The target is Immunity protein 8 of a polymorphic toxin system from Sphingomonas, possibly a single domain of it: MQAELRSLFSSDVDDLRSHAPGEAFCVTLRALIGPSGLPGEESFDFEVCSPDWLAAEVERDVLVSGRFHLFMARFDYEAVERYVAKRVAQATGTDWAEVAAKLARWSRWEFED

The starting binder is an antibody Fv: VH: EVQLVESGGGLIQPGGSLRLSCAASGLDLDDYHMSWVRQAPGKGLEWVSVIGEFGGTKYADSVKGRFTISRDNSKNTLYLQMNSLRAEDTAVYYCARHDDDQHSWGQGTLVTVSS VL: DIQMTQSPSSLSASVGDRVTITCQASQDIYRFLNWYQQKPGKAPKLLIYDVTNLHTGVPSRFSGSGSGTDFTFTISSLQPEDIATYYCQQTFRKPYTFGQGTRLEIK

The two are predicted to dock like this:
């Protein structure tokens, strides 16, 4: 069984390809991913944030978990898309639970314990 | 037209078990996320459980370990197995479809847990 | 878990009044918020999904706004048939929690 990316979007950003935020940003993305050749999908969420955003966040909260975050200096949707495509291509398994567990290593799976 | 019809509610003593059923028509249950939502008499709505298209499940903390959501695709029926029932489980139980562009609710089935 | 807090818990208004109900999330839920209407003895009915979108057949006097943690539901001109309890629900992350409800009465 092989993962297939169906959609990658943000509810706060209408056009991710043209999105050009300032130096401090954190964009939440939802990837809809399902088994290749079958209908259906599940959500896998992650945030793309700048180091400047993280610095402000740590000052406010003292400690911030890095789980489910990707960090980059400037928002570059094509680089994010390539990263996601690579992770999805590597997500294979005997059933969907195994595939989804591999995706959950870098993203928040909606059915993660 | 989508229809969801709950059944299996009734009066049960604390510690007892019940299985609720939700018969679906107009959709295939395995194509959608399906949920149970409950409402205690005079109280608000409480999300109970969900089953995803690929069999993933989630539960509210108040029911974890006691309730099991499942489905039988051959009968197009959603189930909620309720074990070790408590007085605070007394509620009307709704089955619901929570996909983005379509929301369907059943009419509910009453579960009363009383000595 | 994401807590949803509605305000007020109950209110009375006259026919034709503008009614406003607020909902506050304990964390950012972006635009993943629905509003429901429930009449006594009936199942909940979806009114608004994703903050602003009217569900099919819902009158235009109902509207929603907000994002992030603070959301508002408005009835522009209250009608007698709008007597109900109203709930918000976040749909960002499981468990998909509801607000405690707002009971609306007509004077």
């Amino acid at each position: 069984m092989q993962a297939e990316l169906r959609s990658l979007f943000s509810s706060d950003v209408d056009d991710l390809r043209s999105h050009a935020p300032g130096e401090a940003f954190c964009v939440t993305l939802r990837a809809l991913i399902g088994p290749s050749g079958l209908p259906g999908e599940e959500s896998f969420d992650f945030e793309v944030c700048s180091p400047d955003w993280l610095a402000a966040e740590v000052e406010r909260d003292v400690l911030v978990s890095g789980r489910f975050h990707l960090f980059m200096a400037r928002f570059d949707y094509e680089a994010v898309e390539r990263y996601v495509a690579k992770r999805v291509a590597q997500a294979t398994g005997t059933d969907w639970a195994e595939v989804a567990a591999k995706l959950a290593r870098w993203s928040r799976w909606e059915f993660e314990d | 037209e989508v229809q969801l019809v709950e059944s299996g509610g009734g009066l049960i003593q604390p510690g007892g078990s019940l299985r609720l059923s939700c018969a679906a028509s107009g959709l295939d249950l395995d194509d959608y996320h399906m949920s149970w939502v409950r409402q205690a008499p005079g109280k608000g709505l409480e999300w109970v459980s969900v089953i995803g298209e690929f069999g993933g499940t989630k539960y509210a903390d108040s029911v974890k370990g006691r309730f099991t959501i499942s489905r039988d695709n051959s009968k197009n029926t959603l189930y909620l197995q309720m074990n070790s029932l408590r007085a605070e489980d007394t509620a009307v139980y709704y089955c619901a479809r929570h996909d983005d562009d379509q929301h369907s609710w059943g009419q509910g089935t009453l579960v009363t847990v009383s000595s | 878990d994401i807590q949803m807090t509605q305000s007020p818990s109950s209110l009375s208004a006259s026919v034709g009044d503008r009614v406003t109900i607020t909902c506050q999330a304990s964390q950012d839920i972006y635009r993943f918020l629905n509003w429901y209407q429930q009449k006594p003895g009936k199942a909940p009915k979806l009114l608004i999904y994703d903050v602003t979108n009217l569900h099919t057949g819902v009158p235009s006097r109902f509207s929603g706004s907000g994002s992030g943690t603070d959301f508002t539901f408005t009835i522009s001109s209250l009608q007698p048939e709008d007597i109900a309890t109203y709930y918000c629900q976040q749909t960002f992350r499981k468990p998909y929690t509801f607000g405690q409800g707002t009971r609306l009465e007509i004077k």

Numbering runs sequentially along each chain. Binder residues are marked heavy or light, and unmarked residues belong to the target. All structures and binding verdicts here are computed, and none has been checked by experiment.

The site combines strands and loops with helical Trp96. Heavy Phe54 lies against Pro35, Gly40, Glu41, Glu42 and Trp96. Heavy His33, heavy Lys58 and light Lys94 gather around Phe111 and its acidic neighbours, with light Arg93 beside Arg108. Light Tyr30, light Phe32 and light Phe92 cover Ser11, Asp12, Thr28 and Arg30. Each candidate is built on, and compared with, the best design so far, called the template.

Q: What happens with heavy G52T + light F32Y?

A: Computed binding drops sharply, and no reliable pose emerges. In the template, heavy Gly52 grazes Phe111, while light Phe32 rests on Ser11 and Arg30. A branched threonine might crowd the heavy loop, but this pair alone cannot tell us which substitution is responsible.

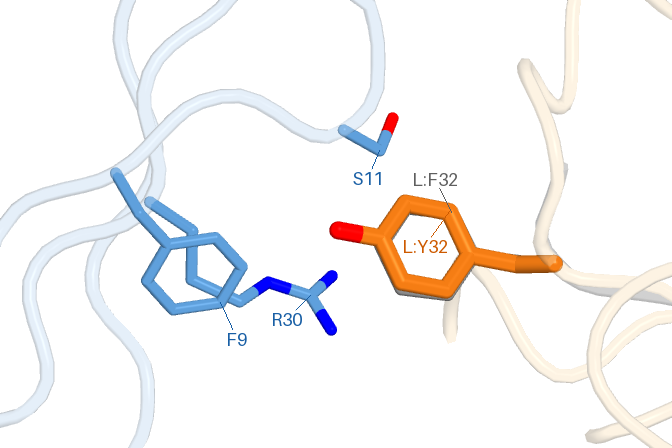
Light F32Y overlaid on the template's pose near Phe9, Ser11 and Arg30, with the old side chain gray, the new one orange and target residues blue. Only one of the repeated predictions is pictured each time, with dashes for its possible hydrogen bonds; the text follows the consensus of the predictions, so the two can differ.

Q: How does heavy V50L fare?

A: It scores below the template. Heavy Val50 only brushes Phe111, and with leucine the complex cannot be placed with confidence. Both side chains are hydrophobic, so the trouble is probably leucine's extra length or different branching.

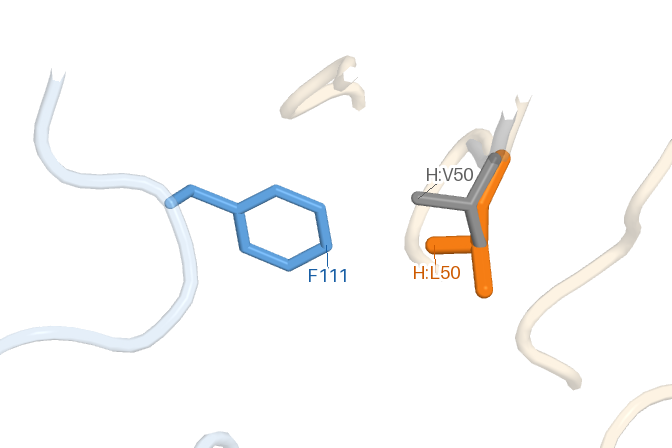
Heavy V50L beside Phe111.

Q: What about heavy F54D + T57S?

A: This candidate is expected to be a much weaker binder, and its pose is uncertain. Heavy Thr57 has little contact with Phe111 to lose. Aspartate, however, replaces a broadly packed ring with a negative charge near Glu41 and Glu42, making it the likelier culprit.

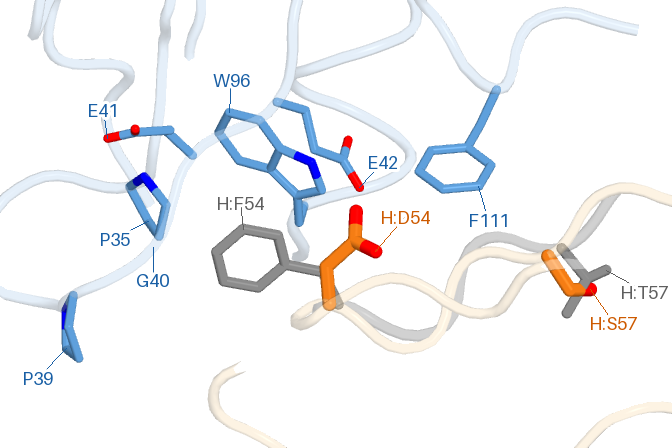
Heavy F54D + T57S on the template's pose, with Pro35, Glu41, Glu42, Trp96 and Phe111.

Q: What do two leucines do, in heavy G52L + T57L?

A: They are predicted to be strongly deleterious. Both original residues sit at the fringe of Phe111, where more hydrophobic surface might seem useful, yet no dependable pose results. The added bulk may not fit, or may reshape the loop.

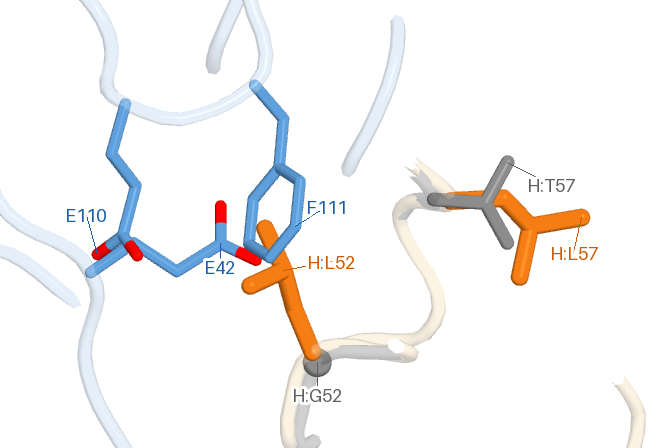
Heavy G52L + T57L on the template's pose, near Glu42, Glu110 and Phe111.

Q: How does this acidic site respond to heavy F54R + G56R?

A: The candidate scores far below the template, with no trustworthy pose. It gives up the heavy Phe54 ring and puts a long side chain where heavy Gly56 skims Phe111. Opposite charge apparently cannot make up for the altered shape.

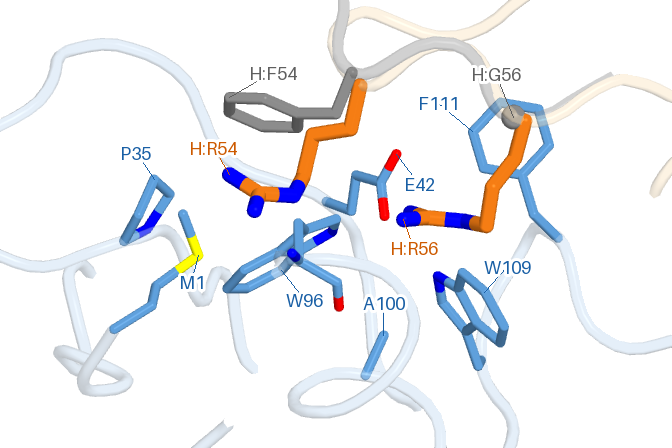
Heavy F54R + G56R on the template's pose, with Pro35, Glu42, Trp96, Trp109 and Phe111.

Q: What follows from heavy H33S + F54W?

A: Computed binding goes down steeply, and the placement becomes unreliable. Heavy His33 hydrogen-bonds to Glu110 and packs against Phe111, contacts that serine may be too short to keep. Tryptophan stays aromatic but could be oversized for the patch by Trp96. Either might account for the loss.

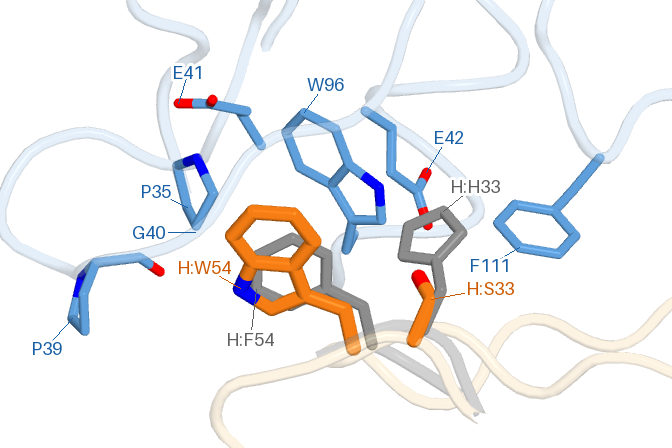
Heavy H33S + F54W on the template's pose, with Pro35, Glu41, Glu42, Trp96 and Phe111.

Q: Where does heavy F54T + K58A land?

A: Far below the template, without a convincing pose. Heavy Lys58 lies along Phe111 and hydrogen-bonds to the Glu112 backbone, which alanine's methyl group cannot do. Threonine also covers much less surface than phenylalanine, so two anchors are probably weakened together.

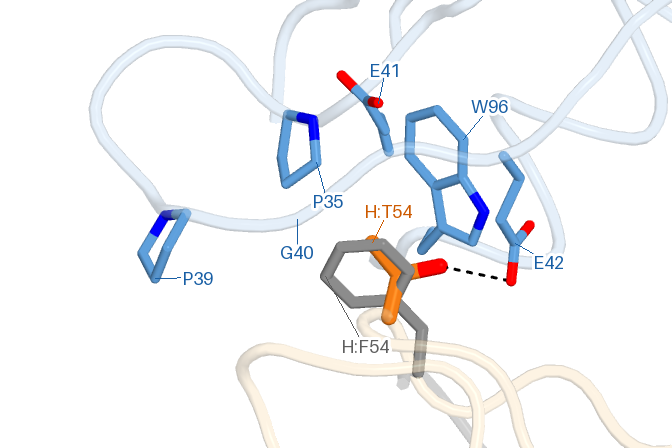
Heavy F54T among Pro35, Pro39, Gly40, Glu41, Glu42 and Trp96.

Q: What is the effect of heavy I51V?

A: It is predicted to be neutral. Isoleucine and valine alike make only glancing contact with Phe111, so the missing methyl group seems to matter little. The template remains the starting design.

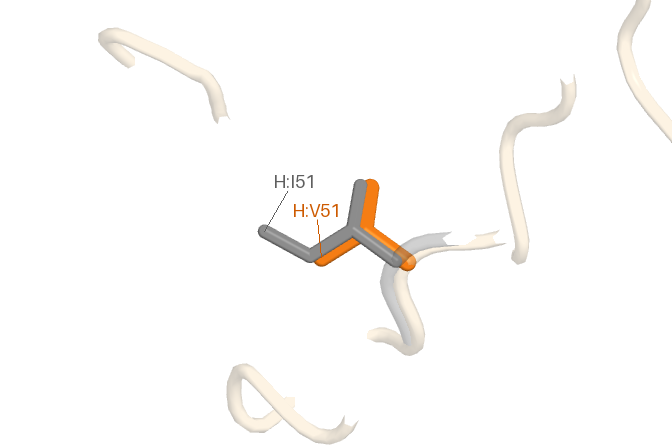
Heavy I51V, with no target residue near enough to draw.

Q: What does light F32Y do by itself?

A: Computed binding goes up, and this becomes the template. Tyrosine keeps phenylalanine's packing on Ser11 and Arg30. Elsewhere, heavy Glu53 settles against Gly40, while light Tyr30 loses its hydrogen bond to Thr28. A hydroxyl may suit these polar surroundings, though the contacts do not clearly explain the gain. The result points to heavy G52T as the problem in the first candidate.

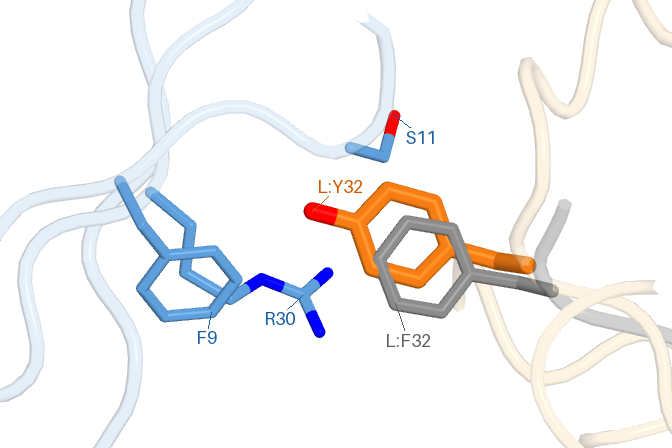
Light F32Y beside Phe9, Ser11 and Arg30.

Q: How does heavy D31V compare?

A: It scores level with the template and is not kept. Heavy Asp31 just reaches Pro39, and valine makes no lasting target contact. This position is probably too peripheral for the lost charge to matter.

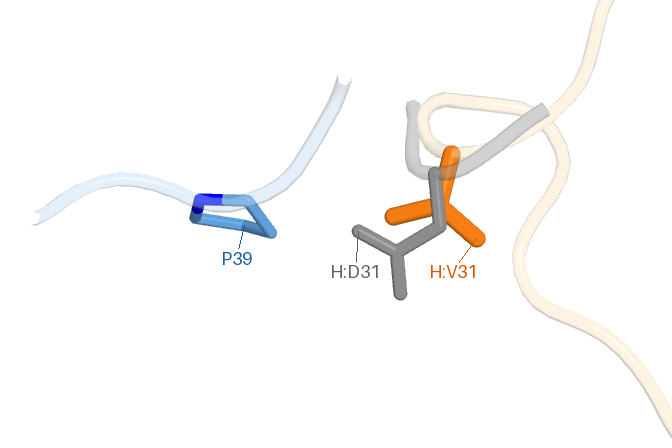
Heavy D31V near Pro39.

Q: What comes of heavy F54D + light F92L?

A: A much weaker binder is expected, and no firm pose is found. Light Phe92 hydrogen-bonds to Arg30 through its backbone, which leucine could in principle do too. Suspicion again falls on aspartate facing glutamates, although losing the light-chain ring may contribute.

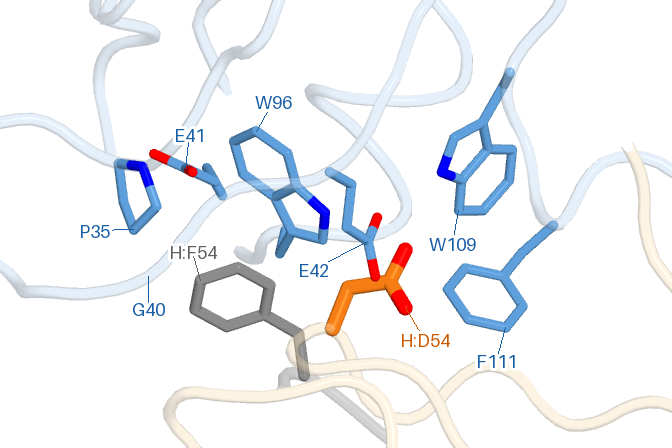
Heavy F54D on the template's pose, with Pro35, Glu41, Glu42, Trp96 and Trp109.

Q: And heavy G52A + F54P?

A: The pair is predicted to be highly deleterious, leaving the pose unresolved. Alanine adds only a methyl group near Phe111. Proline both removes the ring that meets Pro35 and Trp96 and constrains the backbone, so we cannot judge alanine from this result.

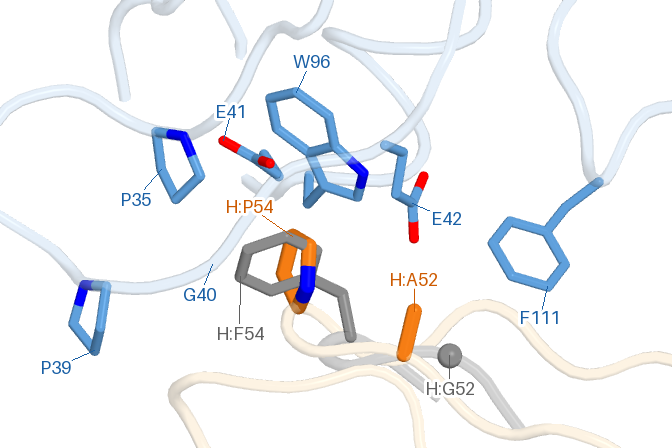
Heavy G52A + F54P with Pro35, Glu41, Glu42, Trp96 and Phe111.

Q: What happens with heavy H33K + light Y30H?

A: The candidate scores far above the template and replaces it. Where heavy His33 has a hydrogen bond to Glu110, lysine forms a salt bridge, and it also bonds to the Glu41 backbone while still packing on Phe111. Light His30 keeps tyrosine's packing on Asp12 and Thr28, but hydrogen-bonds to Asp12 instead of Glu47. Heavy Glu53 loses its contacts with Gly40 and the Glu41 backbone. Both new side chains plausibly suit their acidic partners, and the credit cannot be divided.

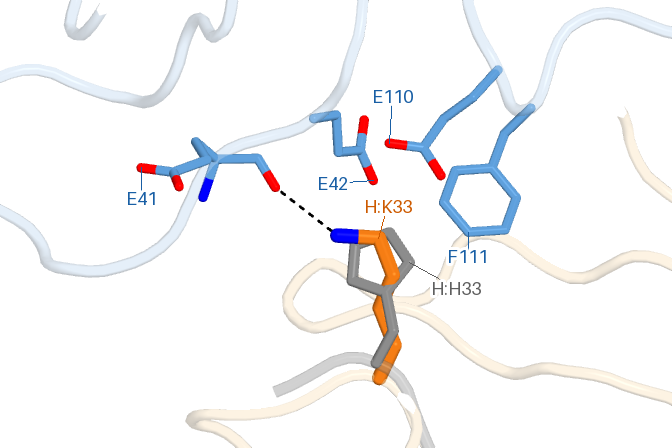
Heavy H33K among Glu41, Glu42, Glu110 and Phe111.

Q: How does heavy K58Y + light K94P turn out?

A: Computed binding falls a long way. Heavy Tyr58 still packs on Phe111 but lacks lysine's bond to the Glu112 backbone. Light Pro94 gives up both the Glu110 salt bridge and the Phe111 packing. Heavy Lys33 also lets go of Glu41 and Phe111. Together, these losses suggest that this acidic loop needs charged, hydrogen-bonding partners as well as packing.

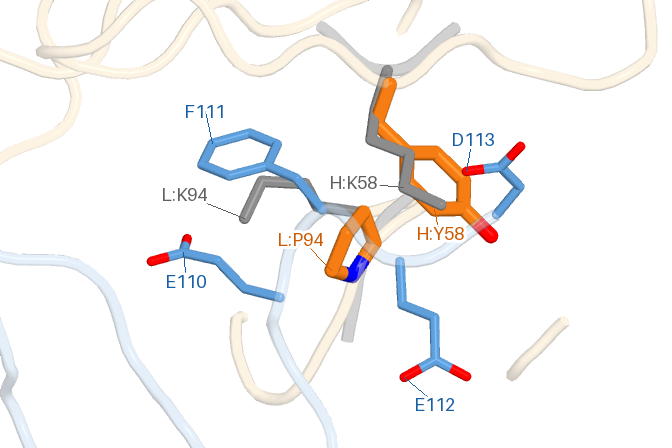
Heavy K58Y + light K94P beside Glu110, Phe111, Glu112 and Asp113.

Q: What about heavy G52S + light F92W?

A: The pair is predicted to be beneficial and is carried forward. Heavy Ser52 hydrogen-bonds to Glu42 and packs on Phe111, which glycine hardly reaches. Light Trp92 exchanges the backbone bond to Arg30 for packing across Thr28, Arg30 and Asp45. Heavy Val50 now packs on Phe111 and heavy Glu53 regains Gly40 and Glu41, although heavy Lys33 loses its salt bridge. Either substitution could drive the gain. Heavy position 52 evidently has room for a small, unbranched side chain.

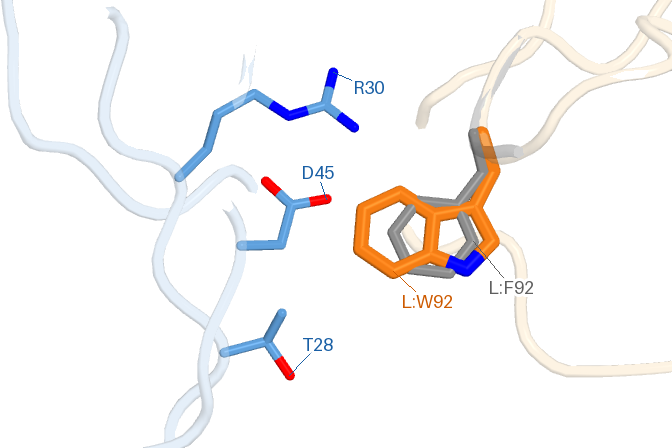
Light F92W against Thr28, Arg30 and Asp45.

Q: What does heavy E53A do?

A: Computed binding holds about steady, and the template stays. Alanine loses the bond to the Glu41 backbone and most contact with Gly40. Heavy Lys33 switches from Glu41 back to its Glu110 salt bridge, while heavy Asp31 packs on Pro39 and heavy Ser52 on Glu42. These shifts may offset the loss.

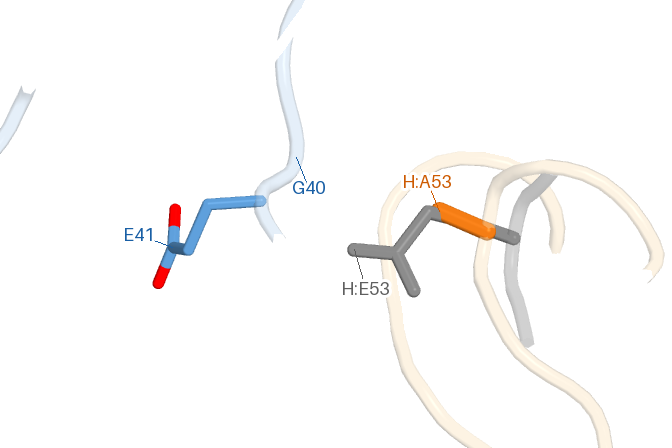
Heavy E53A beside Gly40 and Glu41.

The best design overall carries heavy H33K + G52S and light Y30H + F32Y + F92W. It has a confidently modelled interface and is expected to be a much stronger binder than the starting Fv: VH: EVQLVESGGGLIQPGGSLRLSCAASGLDLDDYKMSWVRQAPGKGLEWVSVISEFGGTKYADSVKGRFTISRDNSKNTLYLQMNSLRAEDTAVYYCARHDDDQHSWGQGTLVTVSS VL: DIQMTQSPSSLSASVGDRVTITCQASQDIHRYLNWYQQKPGKAPKLLIYDVTNLHTGVPSRFSGSGSGTDFTFTISSLQPEDIATYYCQQTWRKPYTFGQGTRLEIK

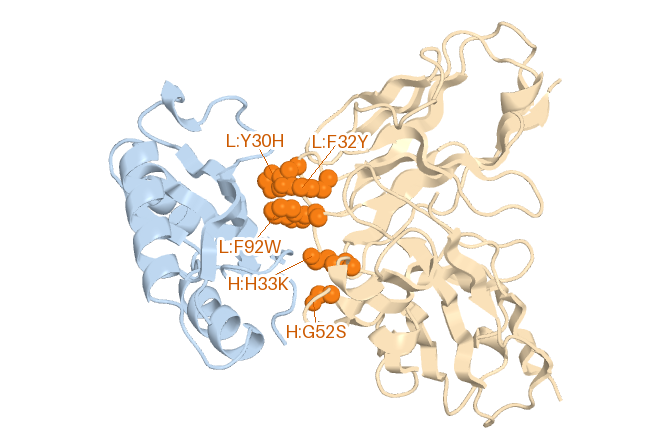
The final complex, with the target pale blue, the binder pale orange and side chains that differ from the start as orange spheres.

So what does this target want? The predictions favor phenylalanine at heavy 54, spread over the patch from Pro35 to Trp96. Every candidate replacing it scores far lower, though each also carries another substitution. Around Phe111, they favor lysines at heavy 33, heavy 58 and light 94, whose long stems pack on the ring while their charged tips reach Glu110 or nearby backbone. Compact residues fit best between these anchors: valine at heavy 50 and a serine at heavy 52 that can bond to Glu42.

On the light chain, the predictions favor aromatic rings with polar groups: histidine at 30 facing Asp12, tyrosine at 32 over Ser11 and Arg30, and tryptophan at 92 across Thr28, Arg30 and Asp45. Only the tyrosine's benefit is seen in isolation. Heavy 31, 51 and 53 tolerate the substitutions tried, without gain. The changes to avoid, on this computed evidence, are replacing heavy Phe54, putting leucine at heavy 50 or a branched side chain at heavy 52, and stripping away the lysines around Phe111.